# Minibinder design review: an HTH LysR-type domain

Target, an HTH LysR-type domain-containing protein from Pseudomonadota: MKPPKLRLKLTFDSGLTVGPGKADLLQGIAAEGSISAAGRRMKMSYKRAWMLVEEMNAVFEAPLVESSRGGASGGGARLTATGEAVLAHYRRLEAITLEQGASEIAGITQLLKPQAD

Starting minibinder: SEPVITREALEKLLSLLEKSKTSPEALKEFEKAFDKLADAVSENWKSMSEEEYAKAAKLSKLFMAVFREKTPEAREAFIEYLKKLLQ

Modelled complex:
């Protein structure tokens, strides 16, 4: 049996959420170097990816994502220091939860109906 | 070398954006056509000339204005720029 997927979402009083979708988008921008390419690997339109980036950039102390050369669709983008920090904190929270919550996950798993091997 | 922003792409964007004045379906097709341009820029932006990249940047700004502002003025500004690039 495969381990369950962990999907954590932080919901703030402002209405902002930070969950796996936004974290994956930030990670994709860091890996691909553009918002368009990051959105494409998530099967997300450019418009939606860009609107999510705008949402995040508006609510933190500093922008999370900045564009190269004045910002073109599909053009270069990268995480700022603040964007890197947000992504890193989120990924560490995931890791802490999986590591320190492993017995709780196993306890839930043991209550599932048996699966044939 | 071959341009990243092709004449065919610009003509398609212009046609769809003009039709979008009366057709929600044309607006969705316009968005899809722009995604293809964004993909092309994504694969080539490091090697694009400063001039071509500046065109891509302005197209992106106008694109987002259409969806953020949702005004006829935003649409007409984009149409005007597309026509300028195609003349």
């Amino acid at each position: 049996m495969k381990p369950p997927k962990l999907r954590l979402k932080l919901t703030f009083d402002s209405g902002l959420t930070v969950g796996p979708g936004k974290a994956d988008l930030l990670q994709g921008i860091a890996a691909e170097g553009s918002i368009s390419a990051a959105g494409r690997r998530m099967k997300m339109s450019y418009k939606r990816a860009w609107m999510l980036v705008e949402e995040m950039n508006a609510v933190f102390e500093a922008p999370l994502v900045e564009s190269s050369r004045g910002g073109a669709s599909g053009g270069g983008a990268r995480l700022t220091a603040t964007g890197e920090a947000v992504l890193a904190h989120y990924r560490r929270l995931e890791a802490i939860t999986l590591e320190q919550g492993a017995s709780e996950i196993a306890g839930i798993t043991q209550l599932l109906k048996p699966q044939a091997d | 070398s071959e341009p990243v922003i092709t004449r065919e792409a610009l003509e398609k964007l212009l046609s769809l954006l003009e039709k979008s004045k009366t057709s929600p379906e044309a607006l969705k097709e316009f968005e899809k056509a722009f995604d293809k341009l964004a993909d092309a820029v994504s694969e080539n932006w490091k090697s694009m000339s400063e001039e071509e990249y500046a065109k891509a940047a302005k197209l992106s700004k106008l694109f987002m204005a259409v969806f953020r502002e949702k005004t006829p003025e935003a649409r007409e500004a984009f149409i005007e720029y597309l026509k300028k690039l195609l003349q």

The site combines a helical surface of the target, including R40, Y46, K47 and W50, with a glycine-rich loop running from S68 to G76. The binder meets it mainly through its second and third helices.

All structures and binding outcomes here are computational estimates, and none has been measured. Each variant is compared with the baseline, the best design up to that point. Replacements are always in the binder and carry forward only where stated.

## 1. Position 31

After replacing E with N at position 31, the binder is predicted to bind more loosely. Binder E31 lies against target K47 and forms a salt bridge with it. Asparagine is shorter and neutral, so it probably cannot hold the lysine, although the variant has no reliable pose to confirm this.

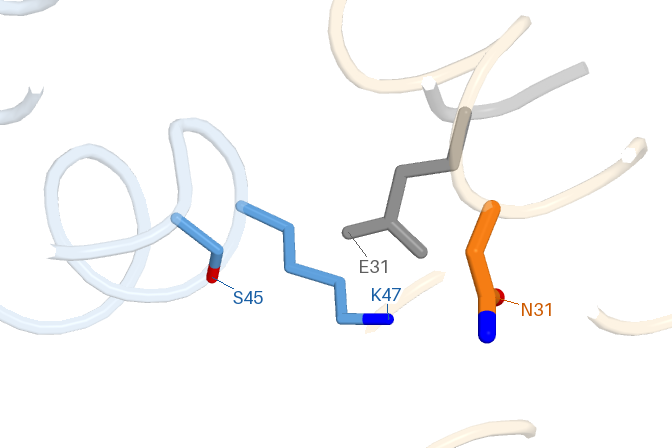
E to N at position 31 near target S45 and K47, with the old side chain gray, the new one orange and target residues blue. The close-ups each come from a single predicted structure, whose polar contacts are dashed; some don't hold up in repeat predictions, and the text doesn't count them.

## 2. Position 60

Incorporating S to H at position 60 is predicted to boost affinity greatly. The serine, in the third helix, touches target A72 and hydrogen bonds to S73. Histidine stays against S73 but also reaches target Y46 and W50, hydrogen bonding to Y46. Its polar ring seems to link the loop with the aromatic surface, outweighing a lost contact between binder A38 and target S73. This becomes the baseline.

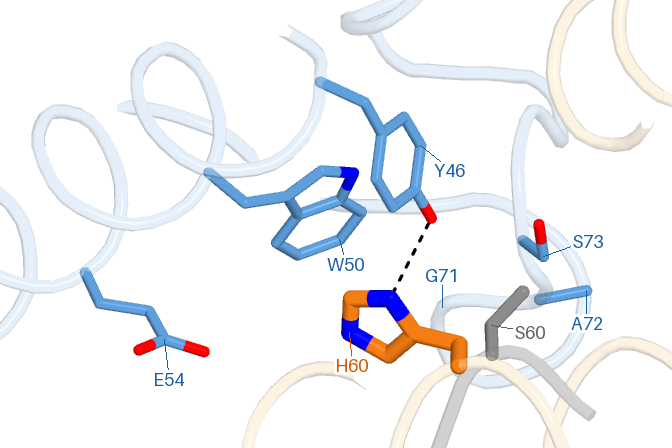
S to H at position 60, with target Y46, W50, A72 and S73.

## 3. Positions 35, 53 and 68

If D to S at position 35, Y to W at 53 and R to Q at 68 are applied, predicted binding drops sharply. In the baseline, binder D35 hydrogen bonds to the target Y46 backbone, binder Y53 sits along the loop, and binder R68 pairs with target E54. The variant has no dependable pose, and any of these disruptions could be responsible.

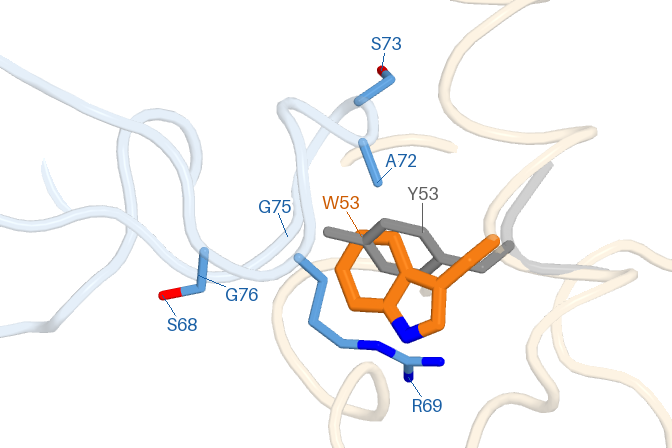
Y to W at position 53, with target S68, R69, A72 and S73.

## 4. Positions 50 and 67

After E to D at position 50 and F to E at 67, the binder is expected to bind far more loosely. Binder E50 forms a salt bridge with target R69, and binder F67 rests against target K47. Glutamate could in principle pair with that lysine, but it gives up a broad nonpolar face. With no credible pose, the cause stays open.

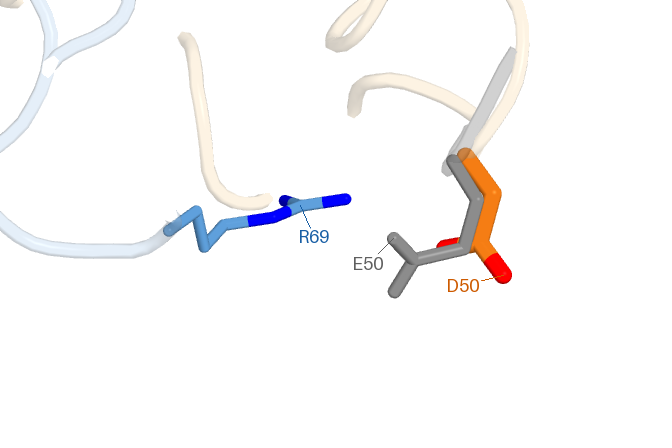
E to D at position 50 near target R69, with the variant overlaid on the earlier pose.

## 5. Positions 35, 50 and 57

Incorporating D to N at position 35, E to Y at 50 and A to S at 57 is expected to reduce affinity greatly. The hydrogen bond to the target Y46 backbone, the salt bridge with target R69 and the contact with target A72 all fade to glancing encounters. Binder E31 also stops resting against target K47. Removing acids may be costly on this basic surface.

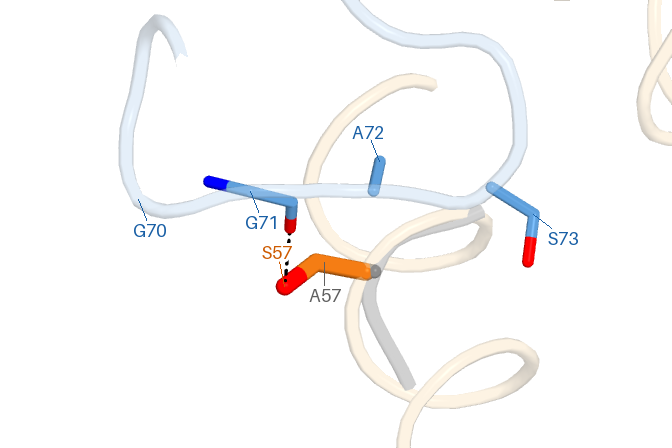
A to S at position 57, with target G70 through S73.

## 6. Positions 35, 38 and 39

If D to E at position 35, A to N at 38 and D to E at 39 are applied, predicted binding goes down. Both longer acids keep their main partners, target Y46 and R40, and binder N38 adds hydrogen bonds to target S36, Y46 and G74. However, binder V41 and S42 lose their grip on target G74, and the R69 salt bridge opens. The larger side chains may prevent close seating.

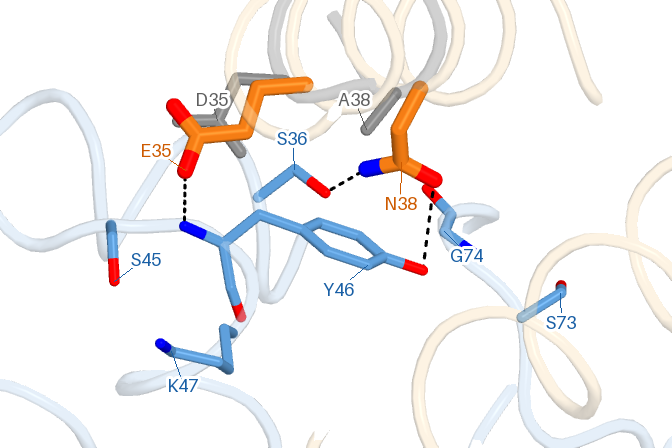
A to N at position 38 and D to E at 35, with target S36, S45, Y46 and G74.

## 7. Positions 31 and 41

After E to W at position 31 and V to H at 41, the binder is predicted to bind much more loosely. No trustworthy pose emerges. Tryptophan cannot form the salt bridge with target K47, and histidine may be too bulky where valine meets target S73 and G74.

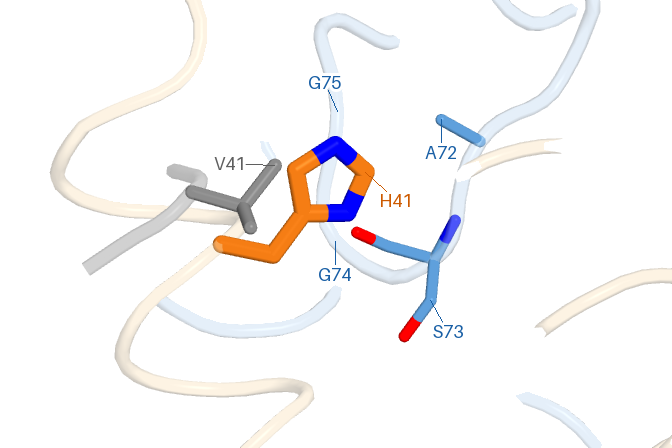
V to H at position 41, with target A72 through G75.

## 8. Positions 34 and 42

Incorporating F to Y at position 34 and S to G at 42 is predicted to boost affinity. The ring at 34 keeps target Y46 but leaves S73. Glycine gives up the hydrogen bond to target S34 while preserving the backbone bond to G74. Binder Y53 trades contacts with target A72 and G75 for hydrogen bonds to G71 and S73, so a resettled loop may explain the gain. Both replacements enter the baseline.

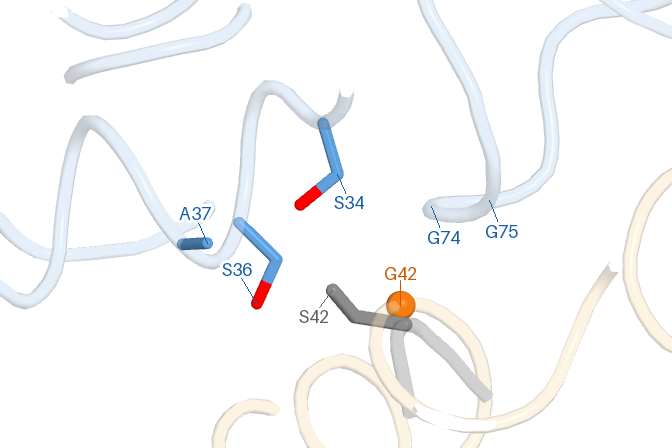
S to G at position 42, with target S34, S36 and G74.

## 9. Positions 39, 56 and 64

If D to Y at position 39, A to Y at 56 and M to F at 64 are applied, predicted binding falls steeply. Binder Y39 lies against target A37 and R40, without aspartate's salt bridge or its hydrogen bond to target S36. Binder Y56 only grazes the target, while binder F64 spreads beyond target W50 to Y46, K47 and M51. Binder positions 41 and 42 again release target G74, suggesting that the combined bulk disturbs the fit.

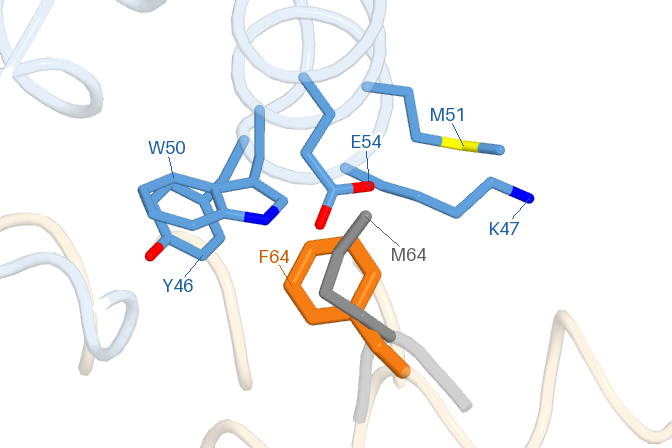
M to F at position 64, with target Y46, K47, W50 and M51.

## 10. Positions 36, 39 and 42

After K to D at position 36, D to Y at 39 and G to S at 42, the binder is predicted to bind tighter. Binder K36 has no lasting partner, whereas D36 forms a salt bridge with target R40. Binder Y39 covers target A37 and R40 and hydrogen bonds to S36 through backbone. The restored serine makes only light contact, and binder E43 loses its own bridge to R40.

Moving the acid to 36 plausibly frees 39 for a ring, though no replacement is isolated. All three enter the baseline.

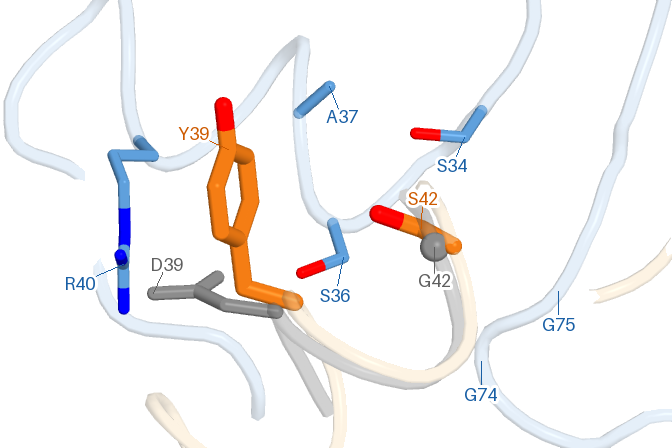
D to Y at position 39 and G to S at 42, with target S36, A37, R40 and G74.

## 11. Positions 31 and 67

Incorporating E to Q at position 31 and F to G at 67 is expected to reduce affinity. Both original side chains hold target K47. Glutamine keeps neither that salt bridge nor the hydrogen bond to target S45, and glycine hardly reaches the lysine. Binder M64 now touches K47, apparently without compensating.

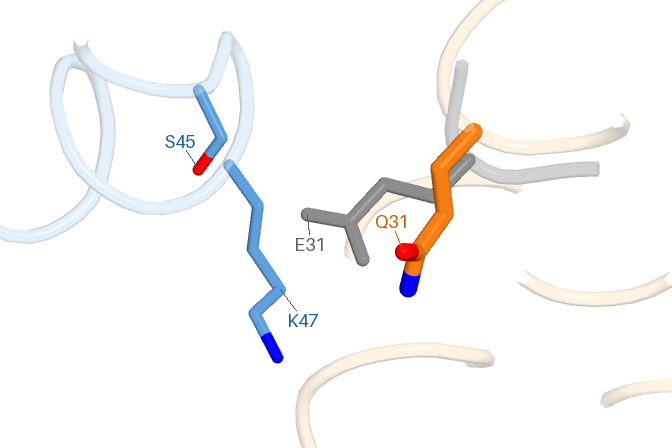
E to Q at position 31, with target S45 and K47.

## 12. Positions 42 and 68

If S to V at position 42 and R to E at 68 are applied, predicted binding goes down sharply. There is no reliable pose to interpret. Branched valine may crowd the space near target G74, where serine sits lightly, and glutamate would turn the salt bridge with target E54 into a repulsion.

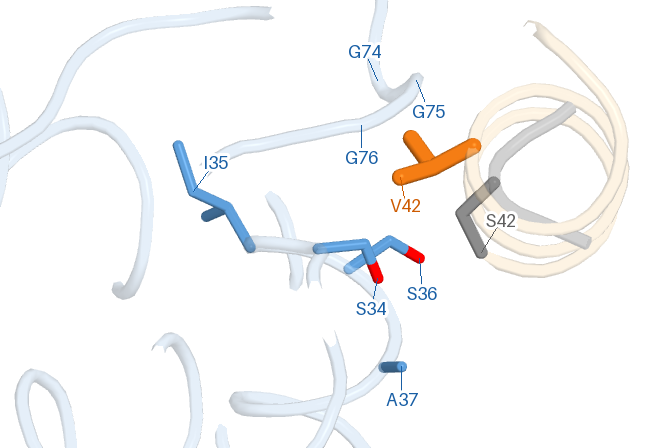
S to V at position 42 near target S34, S36 and G74, with the variant overlaid on the earlier pose.

## 13. Positions 36, 43 and 46

After D to V at position 36, E to Y at 43 and K to Q at 46, the binder is expected to bind far more loosely. Binder E43 and K46 make little direct contact, and none of the new side chains finds a stable partner. The bridge from 36 to target R40 disappears, and binder Y39 slips from target S36 and A37. Lost negative charge near R40 is a plausible cause.

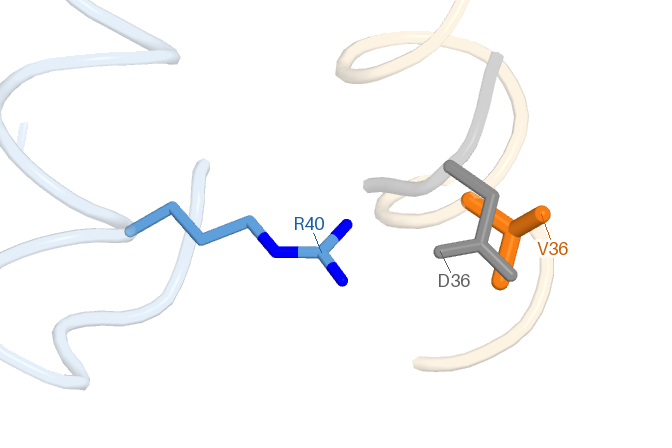
D to V at position 36, with target R40.

## 14. Positions 34 and 57

Incorporating Y to F at position 34 and A to V at 57 is predicted to boost affinity. Either ring at 34 rests against target Y46. Position 57 shifts its contact from target S73 to G71, and binder V41 regains target G74. Valine may fill the space beside the loop better than alanine, though the removed hydroxyl could also contribute. Both replacements enter the baseline.

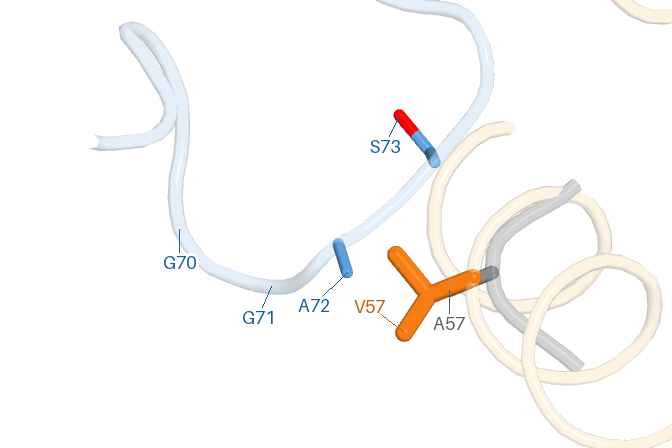
A to V at position 57, with target G70 through S73.

## 15. Positions 38, 41 and 57

If A to L at position 38, V to Q at 41 and V to H at 57 are applied, predicted binding drops greatly. Leucine still meets target Y46, but glutamine only brushes G74, and histidine contacts A72 instead of G71. Binder W45 loses its hold on target R69. These larger residues probably push the loop away.

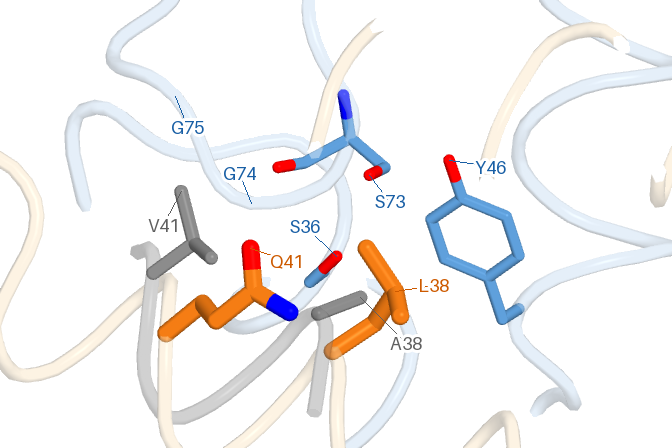
A to L at position 38 and V to Q at 41, with target Y46, S73 and G74.

## 16. Positions 35 and 56

After D to E at position 35 and A to W at 56, the binder is predicted to bind more loosely. Glutamate keeps the hydrogen bond to the target Y46 backbone but loses the salt bridge that aspartate now makes with target R40. Tryptophan reaches Y46, which alanine does not, yet contacts with target S73 and G74 are lost elsewhere. Added bulk again seems to cost loop contact.

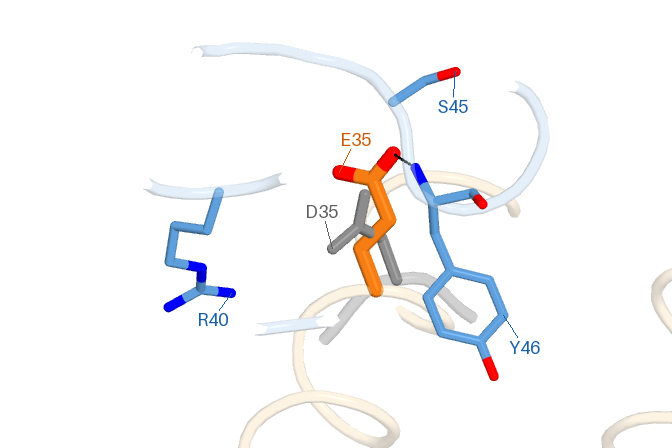
D to E at position 35, with target R40, S45 and Y46.

## 17. Positions 38, 60 and 64

Incorporating A to N at position 38, H to W at 60 and M to W at 64 is expected to reduce affinity greatly. Positions 38 and 60 keep their partners, and binder W64 extends from target W50 to K47 and M51. Meanwhile, binder E31 and F34 lose close contact with target K47 and Y46, respectively. Crowding could explain this.

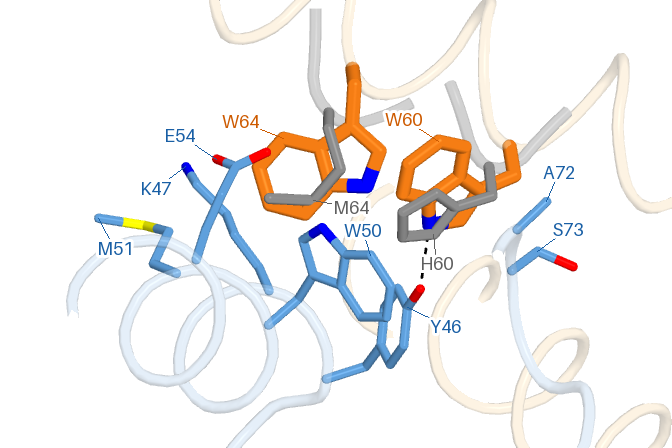
H to W at position 60 and M to W at 64, with target Y46, K47, W50 and M51.

## 18. Position 41

If V to P at position 41 is applied, predicted binding falls sharply. Valine lies against target G74, whereas proline only skims target R40 in a shifted pose. Binder D35 and D36 both lose their salt bridges to R40. Proline lacks a backbone amide hydrogen and probably distorts the second helix.

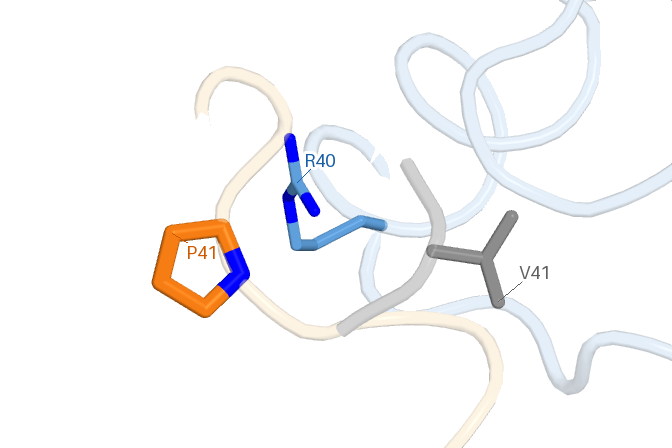
V to P at position 41 near target R40, with the old binder overlaid on the new pose.

## 19. Position 50

After replacing E with R at position 50, the binder is expected to bind about as before. The salt bridge with target R69 gives way to a faint contact, so it appears dispensable here, perhaps because binder W45 and Y53 also engage that arginine. The baseline keeps E50.

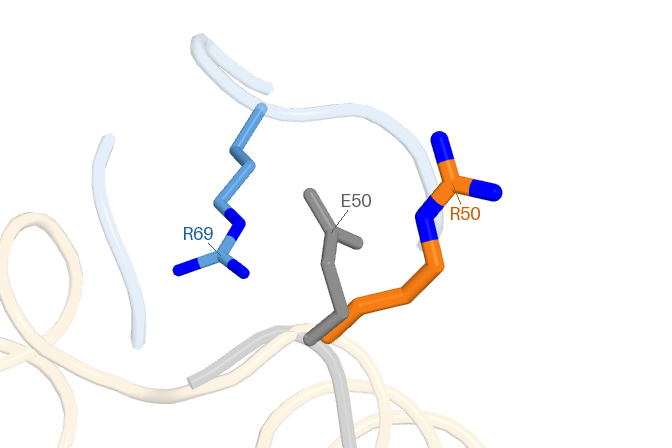
E to R at position 50, with target R69.

## The resulting design

Best design, from variant 14: SEPVITREALEKLLSLLEKSKTSPEALKEFEKAFDDLAYAVSENWKSMSEEEYAKAVKLHKLFMAVFREKTPEAREAFIEYLKKLLQ

It carries K to D at position 36, D to Y at 39, A to V at 57 and S to H at 60, with positions 34 and 42 back at their starting residues. Its interface is confidently modelled, and it is predicted to bind far more tightly than the start.

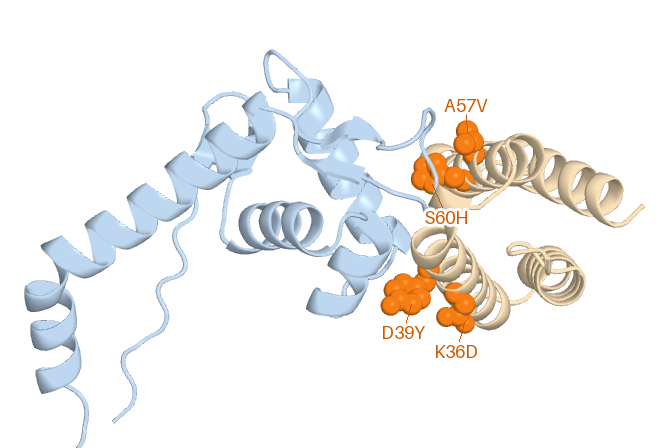
The final complex, with the target pale blue, the binder pale orange and side chains that differ from the start as orange spheres.

## What this target wants

The predictions most clearly favor histidine at binder position 60, spanning target Y46, W50 and the loop. Binder F34, F63 and M64 supply nonpolar contact around those target aromatics.

They also favor complementary charge with a nonpolar neighbor: binder E31 and F67 at target K47, and binder D35, D36 and Y39 at target R40. Binder R68 pairs with target E54 but is never varied alone, while the acid at 50 appears optional.

Along the target loop, the models favor binder W45 and Y53, valine at 41 and 57, and serine or glycine at 42, whose backbone bonds to target G74.

They disfavor removing the charge at binder position 31 and placing proline at 41. Extra bulk at 38, 41, 56 or 64 also accompanies weaker predicted binding, though always in combined replacements. New contacts seem to help only when the rest of the interface stays seated.